# Reading a nanobody interface on a DNA repair methyltransferase

Our target was a methylated-DNA--protein-cysteine methyltransferase from the Terrabacteria group, a type of protein that repairs DNA by transferring an alkyl group onto its own cysteine. The site spanned its N-terminal strands and loops, along with neighbouring helices.

The target sequence: MAVGYFASPIGLLEVRGDRDEVTSIRFVARAEEAADTAADAVHICLRQLEEYFQGKRTAFQVPLKRTGTPFQRQVWSRVETVPFGRTAVYRDIAASLGRAGAVRAVGSANGQNRFAIVIPCHRIIGSDGSLRGYAWELWRKEWLLDHERRVTGSFLS

The starting nanobody: EVQLVESGGGVVQPGGSLRLSCAASGFTFRLYVLYWYRQAAGIERELIASISTGGTIGYVDSVKGRFTISRDNSENTMYLQMNSLRAEDTGLYYCTAVYNSITSGTREVREYWGQGTLVTVSS

Folding the sequences together gives this model.
């Protein structure tokens, strides 16, 4: 088991993984203790996170250890299709899964995301434009959306 | 020896202002991401503000618009200007410096913490 850290503008990110796959990405208050050995997957993830915050990366190619219920995995898979700088609404995610009545369950699955930023649950919002919730606090969700909008705007300028 | 020394804390009435300083020595200051954390009695430390090596800033919602973080690399000092202070801003304020060499994937994060400076907002 390897662990690595990236100091981002919105707090310290902890990336955990094994040899081949990242197992979690989350915001933490402190670095606990560094792993003795960095796994290739953790190294790849940390580098891509750095590029993301620099505005140089808009899509991730990080091997993730995908666990969770079949429904959770379906939700996260659809969330992954939402492009950088774009948003989708919870009800449309539910409808795309053939589960139009399951908006609250989609929200719950989205909030149980184990991979901050790389699975872009911050891009899913309410149909009224409200942010609703975020596993790592709404101010980080707002910051990530503003960041992506700002980076996308610079491409068009 | 690495040191981070906070100063500028004190007692102030609601609506008042304080300016905190974090003086650093013993490391190459300009290469570190800097954070301010706050800890009220009986509560976990919370990140309140950040400033990266390139000057990118982040704030938690509760302080956005009232607090301003800055850094002066020539003086190895970080600042927190706190305006419109509220009772809920009371707590110990810590500065941290984090060297993010881990972007190469194999190095430990170097993380330094100050002792904290007490801010008390009371009427």
């Amino acid at each position: 088991m390897a662990v690595g850290y990236f100091a981002s503008p919105i707090g310290l990110l902890e990336v955990r993984g094994d040899r081949d796959e990242v197992t979690s990405i989350r915001f933490v208050a402190r670095a606990e203790e560094a792993a003795d050995t960095a796994a290739d997957a953790v190294h790849i993830c940390l580098r891509q996170l750095e590029e993301y915050f620099q505005g140089k990366r808009t899509a991730f190619q990080v091997p993730l250890k995908r666990t969770g219920t079949p429904f959770q995995r379906q939700v996260w898979s659809r969330v992954e299709t939402v492009p950088f700088g774009r948003t989708a609404v919870y009800r449309d995610i539910a409808a795309s899964l053939g589960r139009a009545g399951a908006v609250r369950a989609v929200g719950s699955a989205n909030g149980q995301n184990r991979f901050a930023i790389v699975i872009p649950c911050h891009r899913i919002i309410g149909s009224d434009g409200s942010l609703r919730g975020y596993a790592w606090e709404l101010w980080r969700k707002e910051w990530l959306l503003d960041h992506e909008r700002r980076v996308t705007g610079s491409f068009l300028s | 020896e690495v040191q981070l020394v906070e100063s500028g804390g004190g007692v102030v009435q609601p609506g008042g202002s304080l300016r905190l300083s974090c003086a650093a020595s013993g490391f190459t200051f300009r290469l570190y991401v800097l954070y301010w954390y706050r800890q009220a009695a009986g509560i976990e430390r919370e990140l309140i503000a950040s400033i990266s090596t390139g000057g990118t800033i982040g704030y938690v919602d509760s302080v956005k618009g009232r607090f301003t973080i800055s850094r002066d690399n020539s003086e190895n000092t970080m600042y927190l200007q706190m305006n419109s202070l509220r009772a809920e801003d009371t707590g110990l304020y810590y500065c941290t410096a984090v060297y993010n060499s881990i972007t190469s994937g194999t190095r430990e994060v170097r993380e330094y913490w100050g002792q904290g400076t007490l801010v008390t907002v009371s009427s």

Nothing here was measured in an experiment; the structures and binding effects were all computed. Each candidate was compared with its parent sequence, the best design up to that point. Numbering is sequential along each chain and follows no antibody scheme.

## 1. Ser50Met and Glu108Trp

We began with Ser50Met in CDR2 and Glu108Trp in CDR3, a pair strongly disfavored by the calculation. Ser50 had hydrogen-bonded to the backbone of target Pro9, while Glu108 had no stable contact. The candidate could not be placed reliably on the target. Losing a small hydrogen-bond donor may have mattered, but the two mutations were not separated.

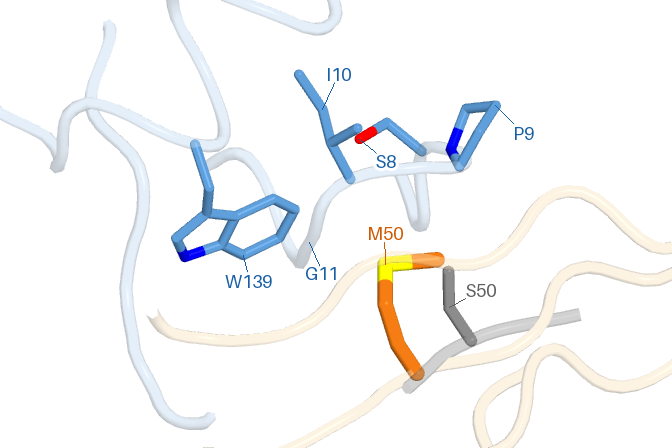
Ser50Met, with the old side chain in gray, the new one in orange, and target Ser8, Pro9, Ile10, Gly11 and Trp139 in blue. Dashes in these pictures mark polar contacts in a single prediction; the description keeps to bonds found in a majority of the models.

## 2. Ser52Thr

Ser52Thr, in CDR2, was predicted to boost binding. Serine had made no lasting contact, whereas threonine rested against target Pro9, plausibly because its extra methyl group reached the nonpolar ring. Binder Glu111 also gained packing on target Ala31. This candidate became the parent sequence.

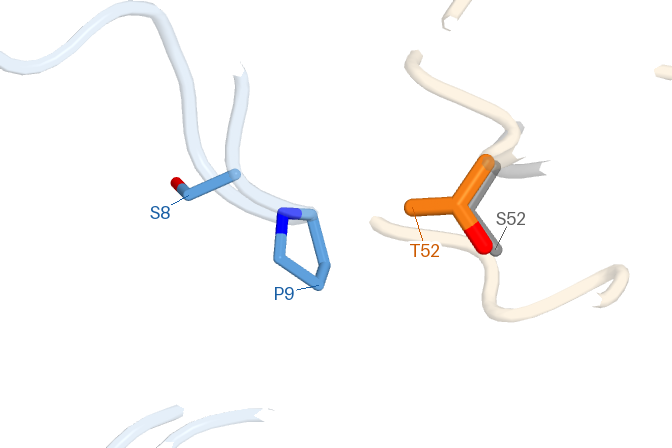
Ser52Thr beside target Ser8 and Pro9.

## 3. Ile57Met

With Ile57Met in CDR2, predicted affinity was essentially unchanged. Isoleucine had grazed target Trp143, and methionine hydrogen-bonded to it through the binder's backbone. That bond brought no evident benefit, and the mutation was not kept.

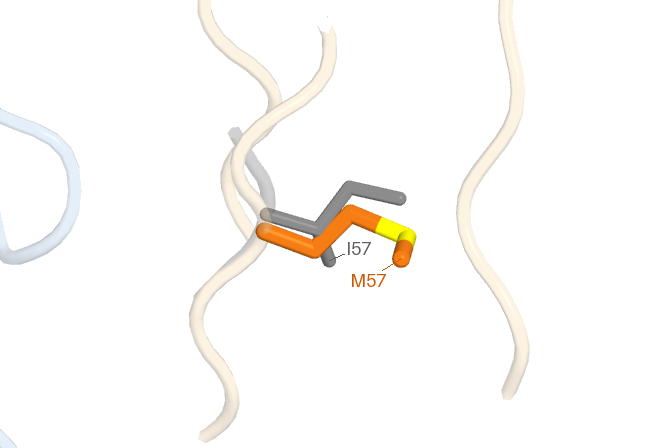
Ile57Met, with no target residue near enough to be drawn.

## 4. Gly58Leu

Next door, Gly58Leu underperformed badly in silico. Glycine had only brushed target Pro9 and Trp143, while leucine packed against Ile10, Trp139 and Trp143. But notice the cost: binder Thr56 lost its packing on target Pro9, and binder Asp61 on Trp139. The added bulk probably displaced its neighbours, and glycine stayed.

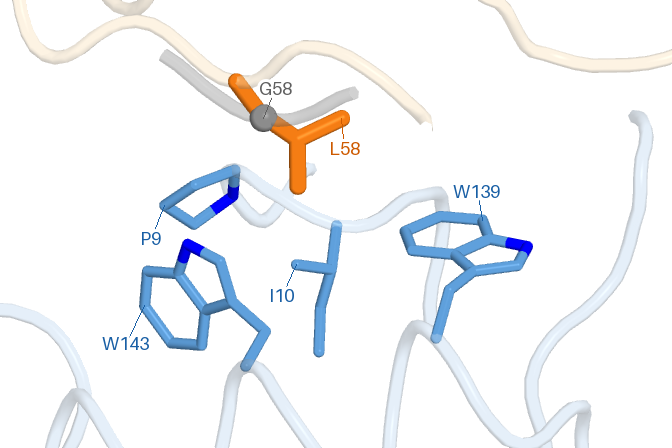
Gly58Leu among target Pro9, Ile10, Trp139 and Trp143.

## 5. Tyr35Asp

Tyr35Asp, in CDR1, made the modelled interface deteriorate sharply. Tyrosine had lain against target Ala7 and Gly11 and hydrogen-bonded to the backbone of Ser8. With aspartate, no trustworthy binding arrangement emerged. A short, charged side chain presumably supplied neither the ring's surface nor its reach, so the parent sequence stood.

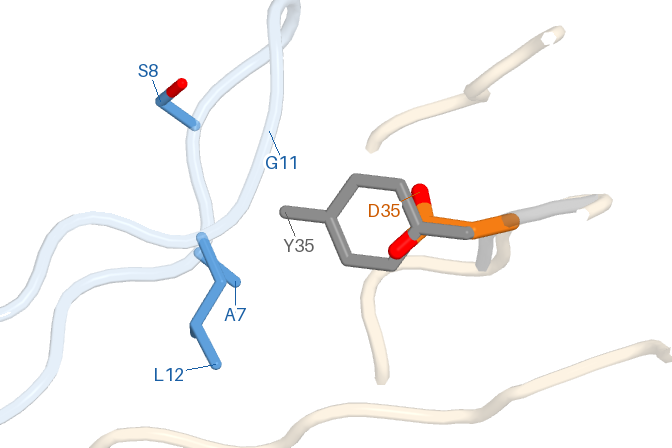
Tyr35Asp, laid onto the parent's pose, with target Ala7, Ser8, Gly11 and Leu12.

## 6. Ile57Thr and Asn100Thr

The candidate carrying Ile57Thr in CDR2 and Asn100Thr in CDR3 outperformed the parent sequence in silico. Thr57 formed a backbone hydrogen bond to target Trp143. Thr100 preserved asparagine's packing on target Phe6 and its bond to the Ala7 backbone, and added packing on Tyr5. Meanwhile, binder Tyr35 and Glu111 lost packing on target Ala7 and Ala31, respectively.

Threonine offers both a hydroxyl and a methyl, which may have suited exposed backbone beside aromatic rings. Neither mutation was tested alone, and both were carried forward.

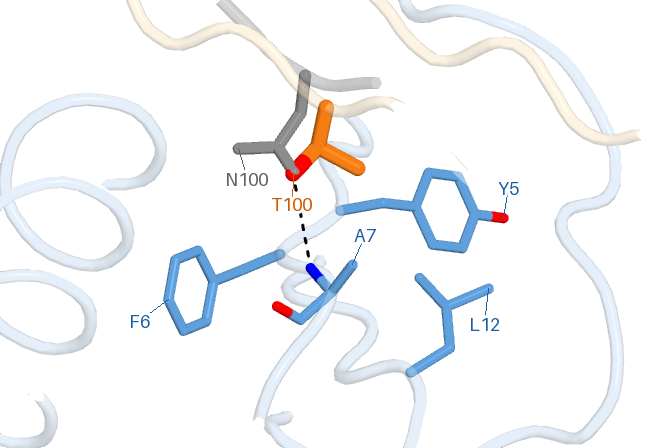
Asn100Thr beside target Tyr5, Phe6, Ala7 and Leu12.

## 7. Val33Met and Val109Phe

After Val33Met in CDR1 and Val109Phe in CDR3, predicted affinity was far lower. Met33 extended beyond target Ala7 to Ser8 and Pro9, and Phe109 added Leu12 to its contacts with Tyr5 and Ala31. However, binder Thr56 came off target Pro9, Thr57 lost its bond to Trp143, and Thr100 left Tyr5. This again suggested crowding, and both valines remained.

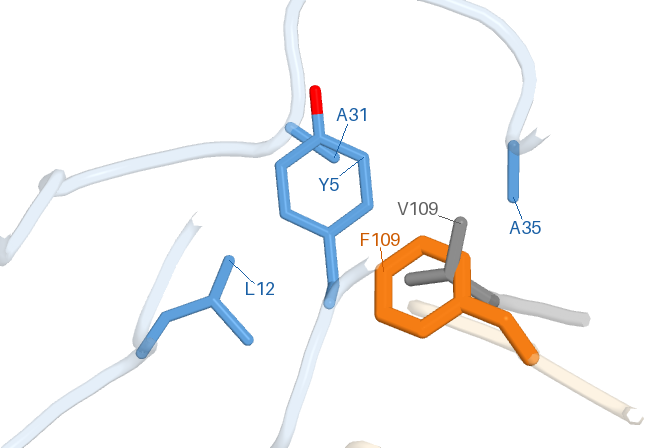
Val109Phe among target Tyr5, Leu12, Ala31 and Ala35.

## 8. Thr52Asp and Thr100Gln

Thr52Asp with Thr100Gln was predicted to diminish binding greatly. Asp52 scarcely reached target Pro9, whose nonpolar ring offers little to a carboxylate. Gln100 still packed on target Phe6, but lost Tyr5 and moved its hydrogen bond from the Ala7 backbone to that of Phe6. Binder Tyr35 regained target Ala7, while Val109 lost Ala31. Either mutation could have been responsible, and neither was kept.

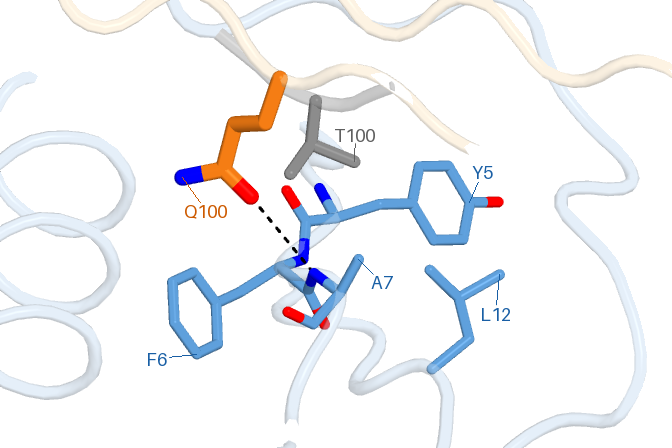
Thr100Gln beside target Tyr5, Phe6, Ala7 and Leu12.

## 9. Arg107Tyr

Arg107Tyr, in CDR3, performed much like the parent sequence in silico. Arginine had leaned on target Val42. Tyrosine instead contacted Gly4, Tyr5, His43 and Leu46 and hydrogen-bonded to the Tyr5 backbone, although binder Val109 lost target Ala31. The broader contact yielded no predicted advantage, so arginine stayed.

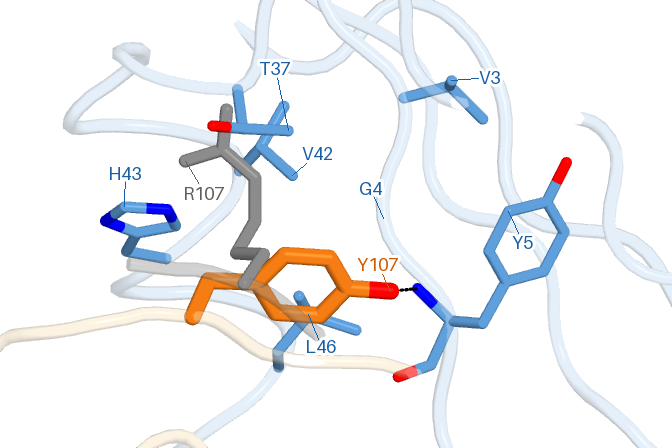
Arg107Tyr with nearby target residues, including Gly4, Tyr5, Val42, His43 and Leu46.

## 10. Tyr35Arg and Ile102Thr

Tyr35Arg together with Ile102Thr was heavily disfavored by the calculation. Tyr35 had engaged target Ser8 and Gly11, and Ile102, in CDR3, had packed against helical His43 and Leu46. The candidate found no dependable pose and was dropped. Both mutations made packing residues more polar, a plausible cause that cannot be assigned to just one.

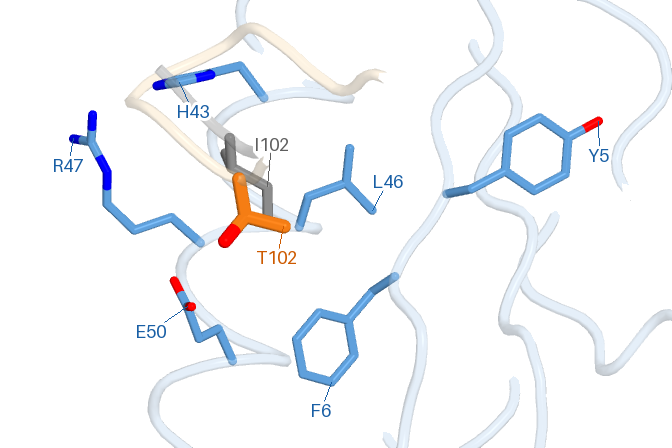
Ile102Thr, laid onto the parent's pose, near target Tyr5, Phe6, His43, Leu46, Arg47 and Glu50.

## 11. Tyr35Leu and Thr56Leu

With Tyr35Leu and Thr56Leu, the modelled interface deteriorated severely. Leu35, lacking tyrosine's length and hydroxyl, held neither target Ser8 nor Gly11, and binder Tyr37 lost its packing on Ala29. In CDR2, Leu56 kept target Pro9 and added Trp143, while binder Arg107 gained a salt bridge to target Asp36. Those gains apparently failed to compensate, and the parent sequence remained.

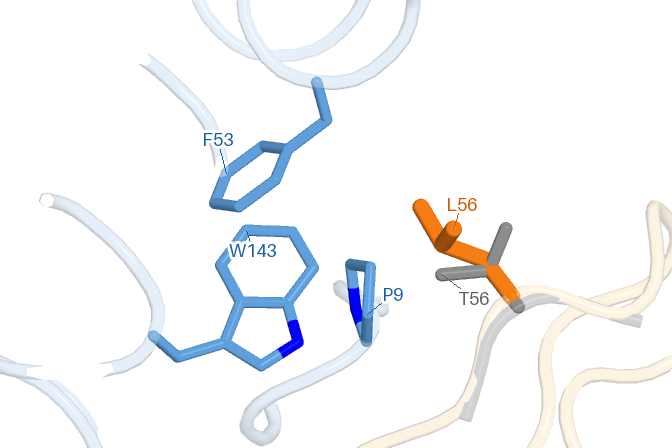
Thr56Leu near target Pro9, Phe53 and Trp143.

## 12. Arg107Ser and Glu111Gln

Arg107Ser and Glu111Gln, both in CDR3, gave higher predicted affinity. Ser107 gave up target Val42 and only skimmed the surface. Glu111 had packed on target Arg30 and bonded to the Ala31 backbone; Gln111 bonded to the backbones of both Ala29 and Ala31. Binder Thr106 also gained a backbone hydrogen bond to target His43.

An amide can donate as well as accept hydrogen bonds, which may have suited that target loop, though removing arginine could also have helped. The pair entered the parent sequence.

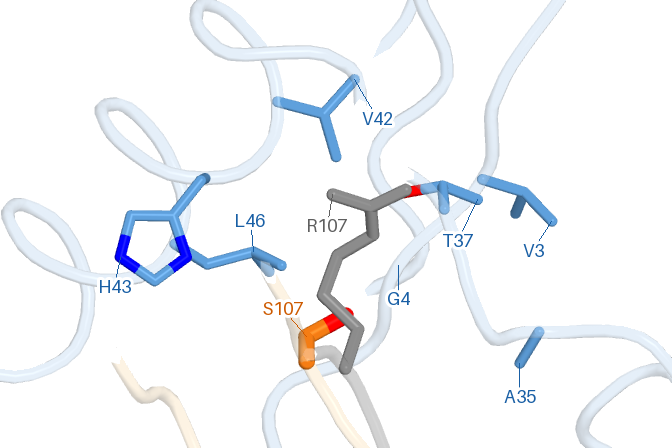
Arg107Ser with surrounding target residues, including Gly4, Ala35, Val42, His43 and Leu46.

## 13. Ser107Val

Ser107Val left predicted binding about where it was. Valine turned serine's glancing contacts into packing on target His43 and Leu46. However, binder Thr100 lost packing on target Ala7, and Thr106 lost its bond to His43. These effects may have cancelled, and serine was retained.

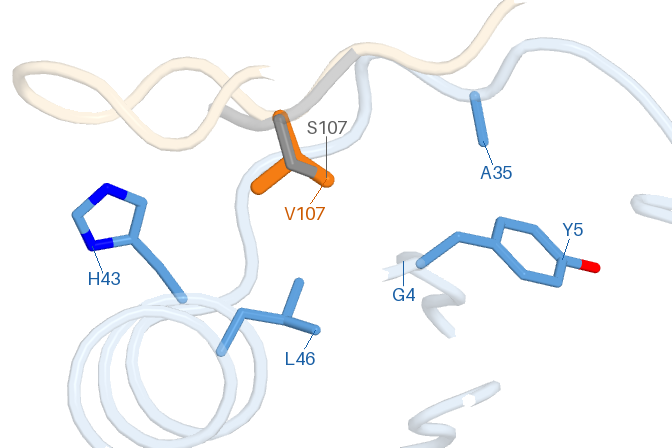
Ser107Val near target Gly4, Tyr5, Ala35, His43 and Leu46.

## 14. Thr106Val and Ser107Asp

Thr106Val with Ser107Asp was neither favored nor disfavored by the calculation. Val106 lost the backbone bond to target His43 and merely brushed Thr37, while Asp107 packed against His43 and hydrogen-bonded to it. Binder Ile102 gained target Phe6, and Thr103 lost its own bond to His43. The histidine seemed simply to exchange partners, and the pair was set aside.

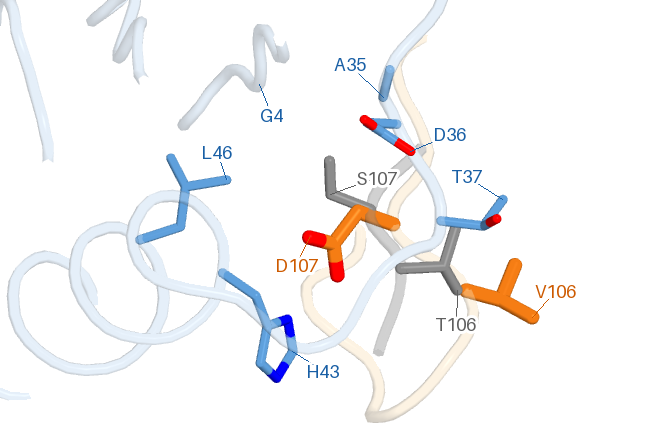
Thr106Val and Ser107Asp near target Gly4, Ala35, Asp36, Thr37, His43 and Leu46.

## 15. Tyr35Leu and Tyr59Asp

Tyr35Leu, this time with Tyr59Asp in CDR2, underperformed in silico. Leu35 lost the bond to target Ser8 and hardly reached Gly11. Binder position 59 made only faint contact with target Trp139, before and after. The contacts therefore pointed toward position 35, without isolating it. Both tyrosines stayed.

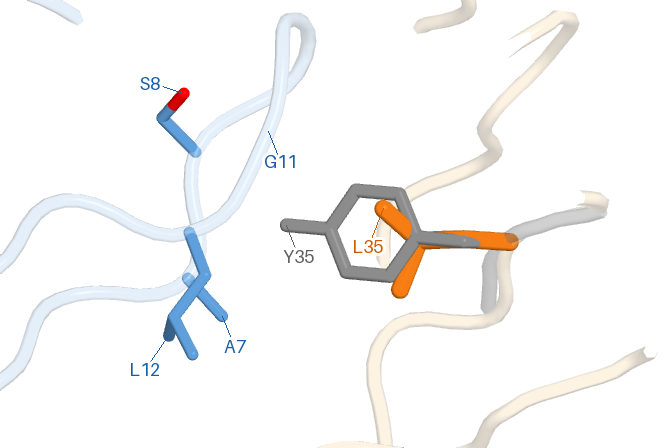
Tyr35Leu beside target Ala7, Ser8, Gly11 and Leu12.

## 16. Thr103Asn and Gly105Arg

Thr103Asn and Gly105Arg, in CDR3, made no appreciable difference to predicted affinity. Asn103 kept the bond to target His43, consistent with its coming from the binder's backbone. Arg105, like glycine, only grazed target Thr37 and His43, while binder Thr106 lost its His43 bond. Neither mutation was adopted.

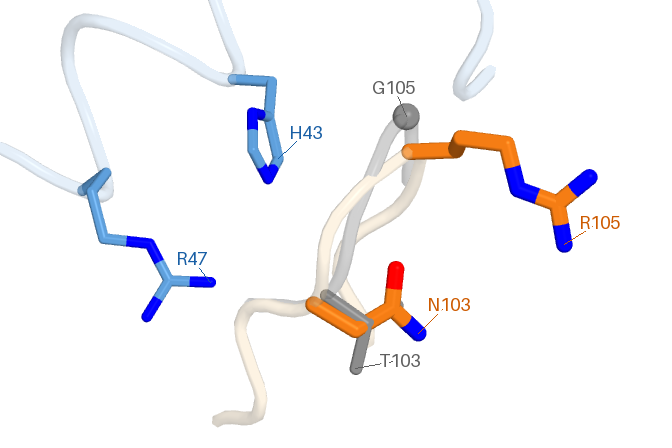
Thr103Asn and Gly105Arg near target His43 and Arg47.

## What this target wants from a binder

The best design overall was candidate 12, which carried Ser52Thr, Ile57Thr, Asn100Thr, Arg107Ser and Glu111Gln. It far outperformed the start in silico, and its interface was confidently predicted.

Its sequence: EVQLVESGGGVVQPGGSLRLSCAASGFTFRLYVLYWYRQAAGIERELIASITTGGTTGYVDSVKGRFTISRDNSENTMYLQMNSLRAEDTGLYYCTAVYTSITSGTSEVRQYWGQGTLVTVSS

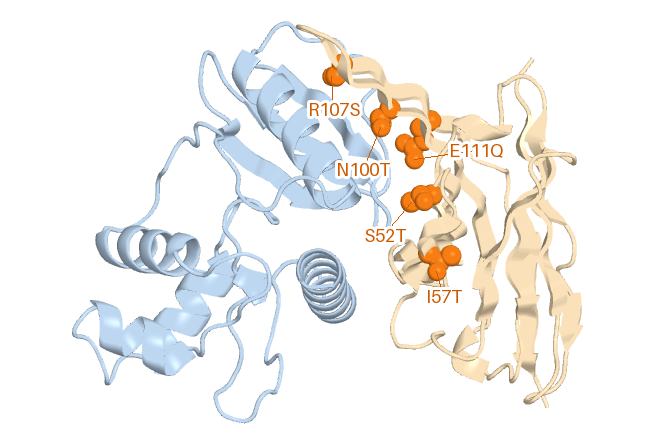
The final complex, with the target in pale blue, the binder in pale orange, and side chains that differ from the start as orange spheres.

So what should we take away? The predictions favored a close fit along target Tyr5 through Gly11, with hydrogen bonds to the exposed backbone. That meant tyrosine at binder position 35, small hydroxyl-bearing residues at 50, 52 and 100, and compact valines at 33 and 109. Around this core, the favored design placed hydrophobic Ile102 against the target's His43 helix, the Gln111 amide against the Ala29 and Ala31 backbones, and framework Leu47, Val60 and Asp61 against Trp139.

Binder positions 57, 103 and 105 through 107 tolerated the alternatives tried. The calculations argued against replacing Tyr35, against bulk at Gly58, and against pairs of mutations that enlarged the valines or put charge into central packing positions. Extra contacts from larger side chains brought no predicted gain when neighbouring residues lost theirs.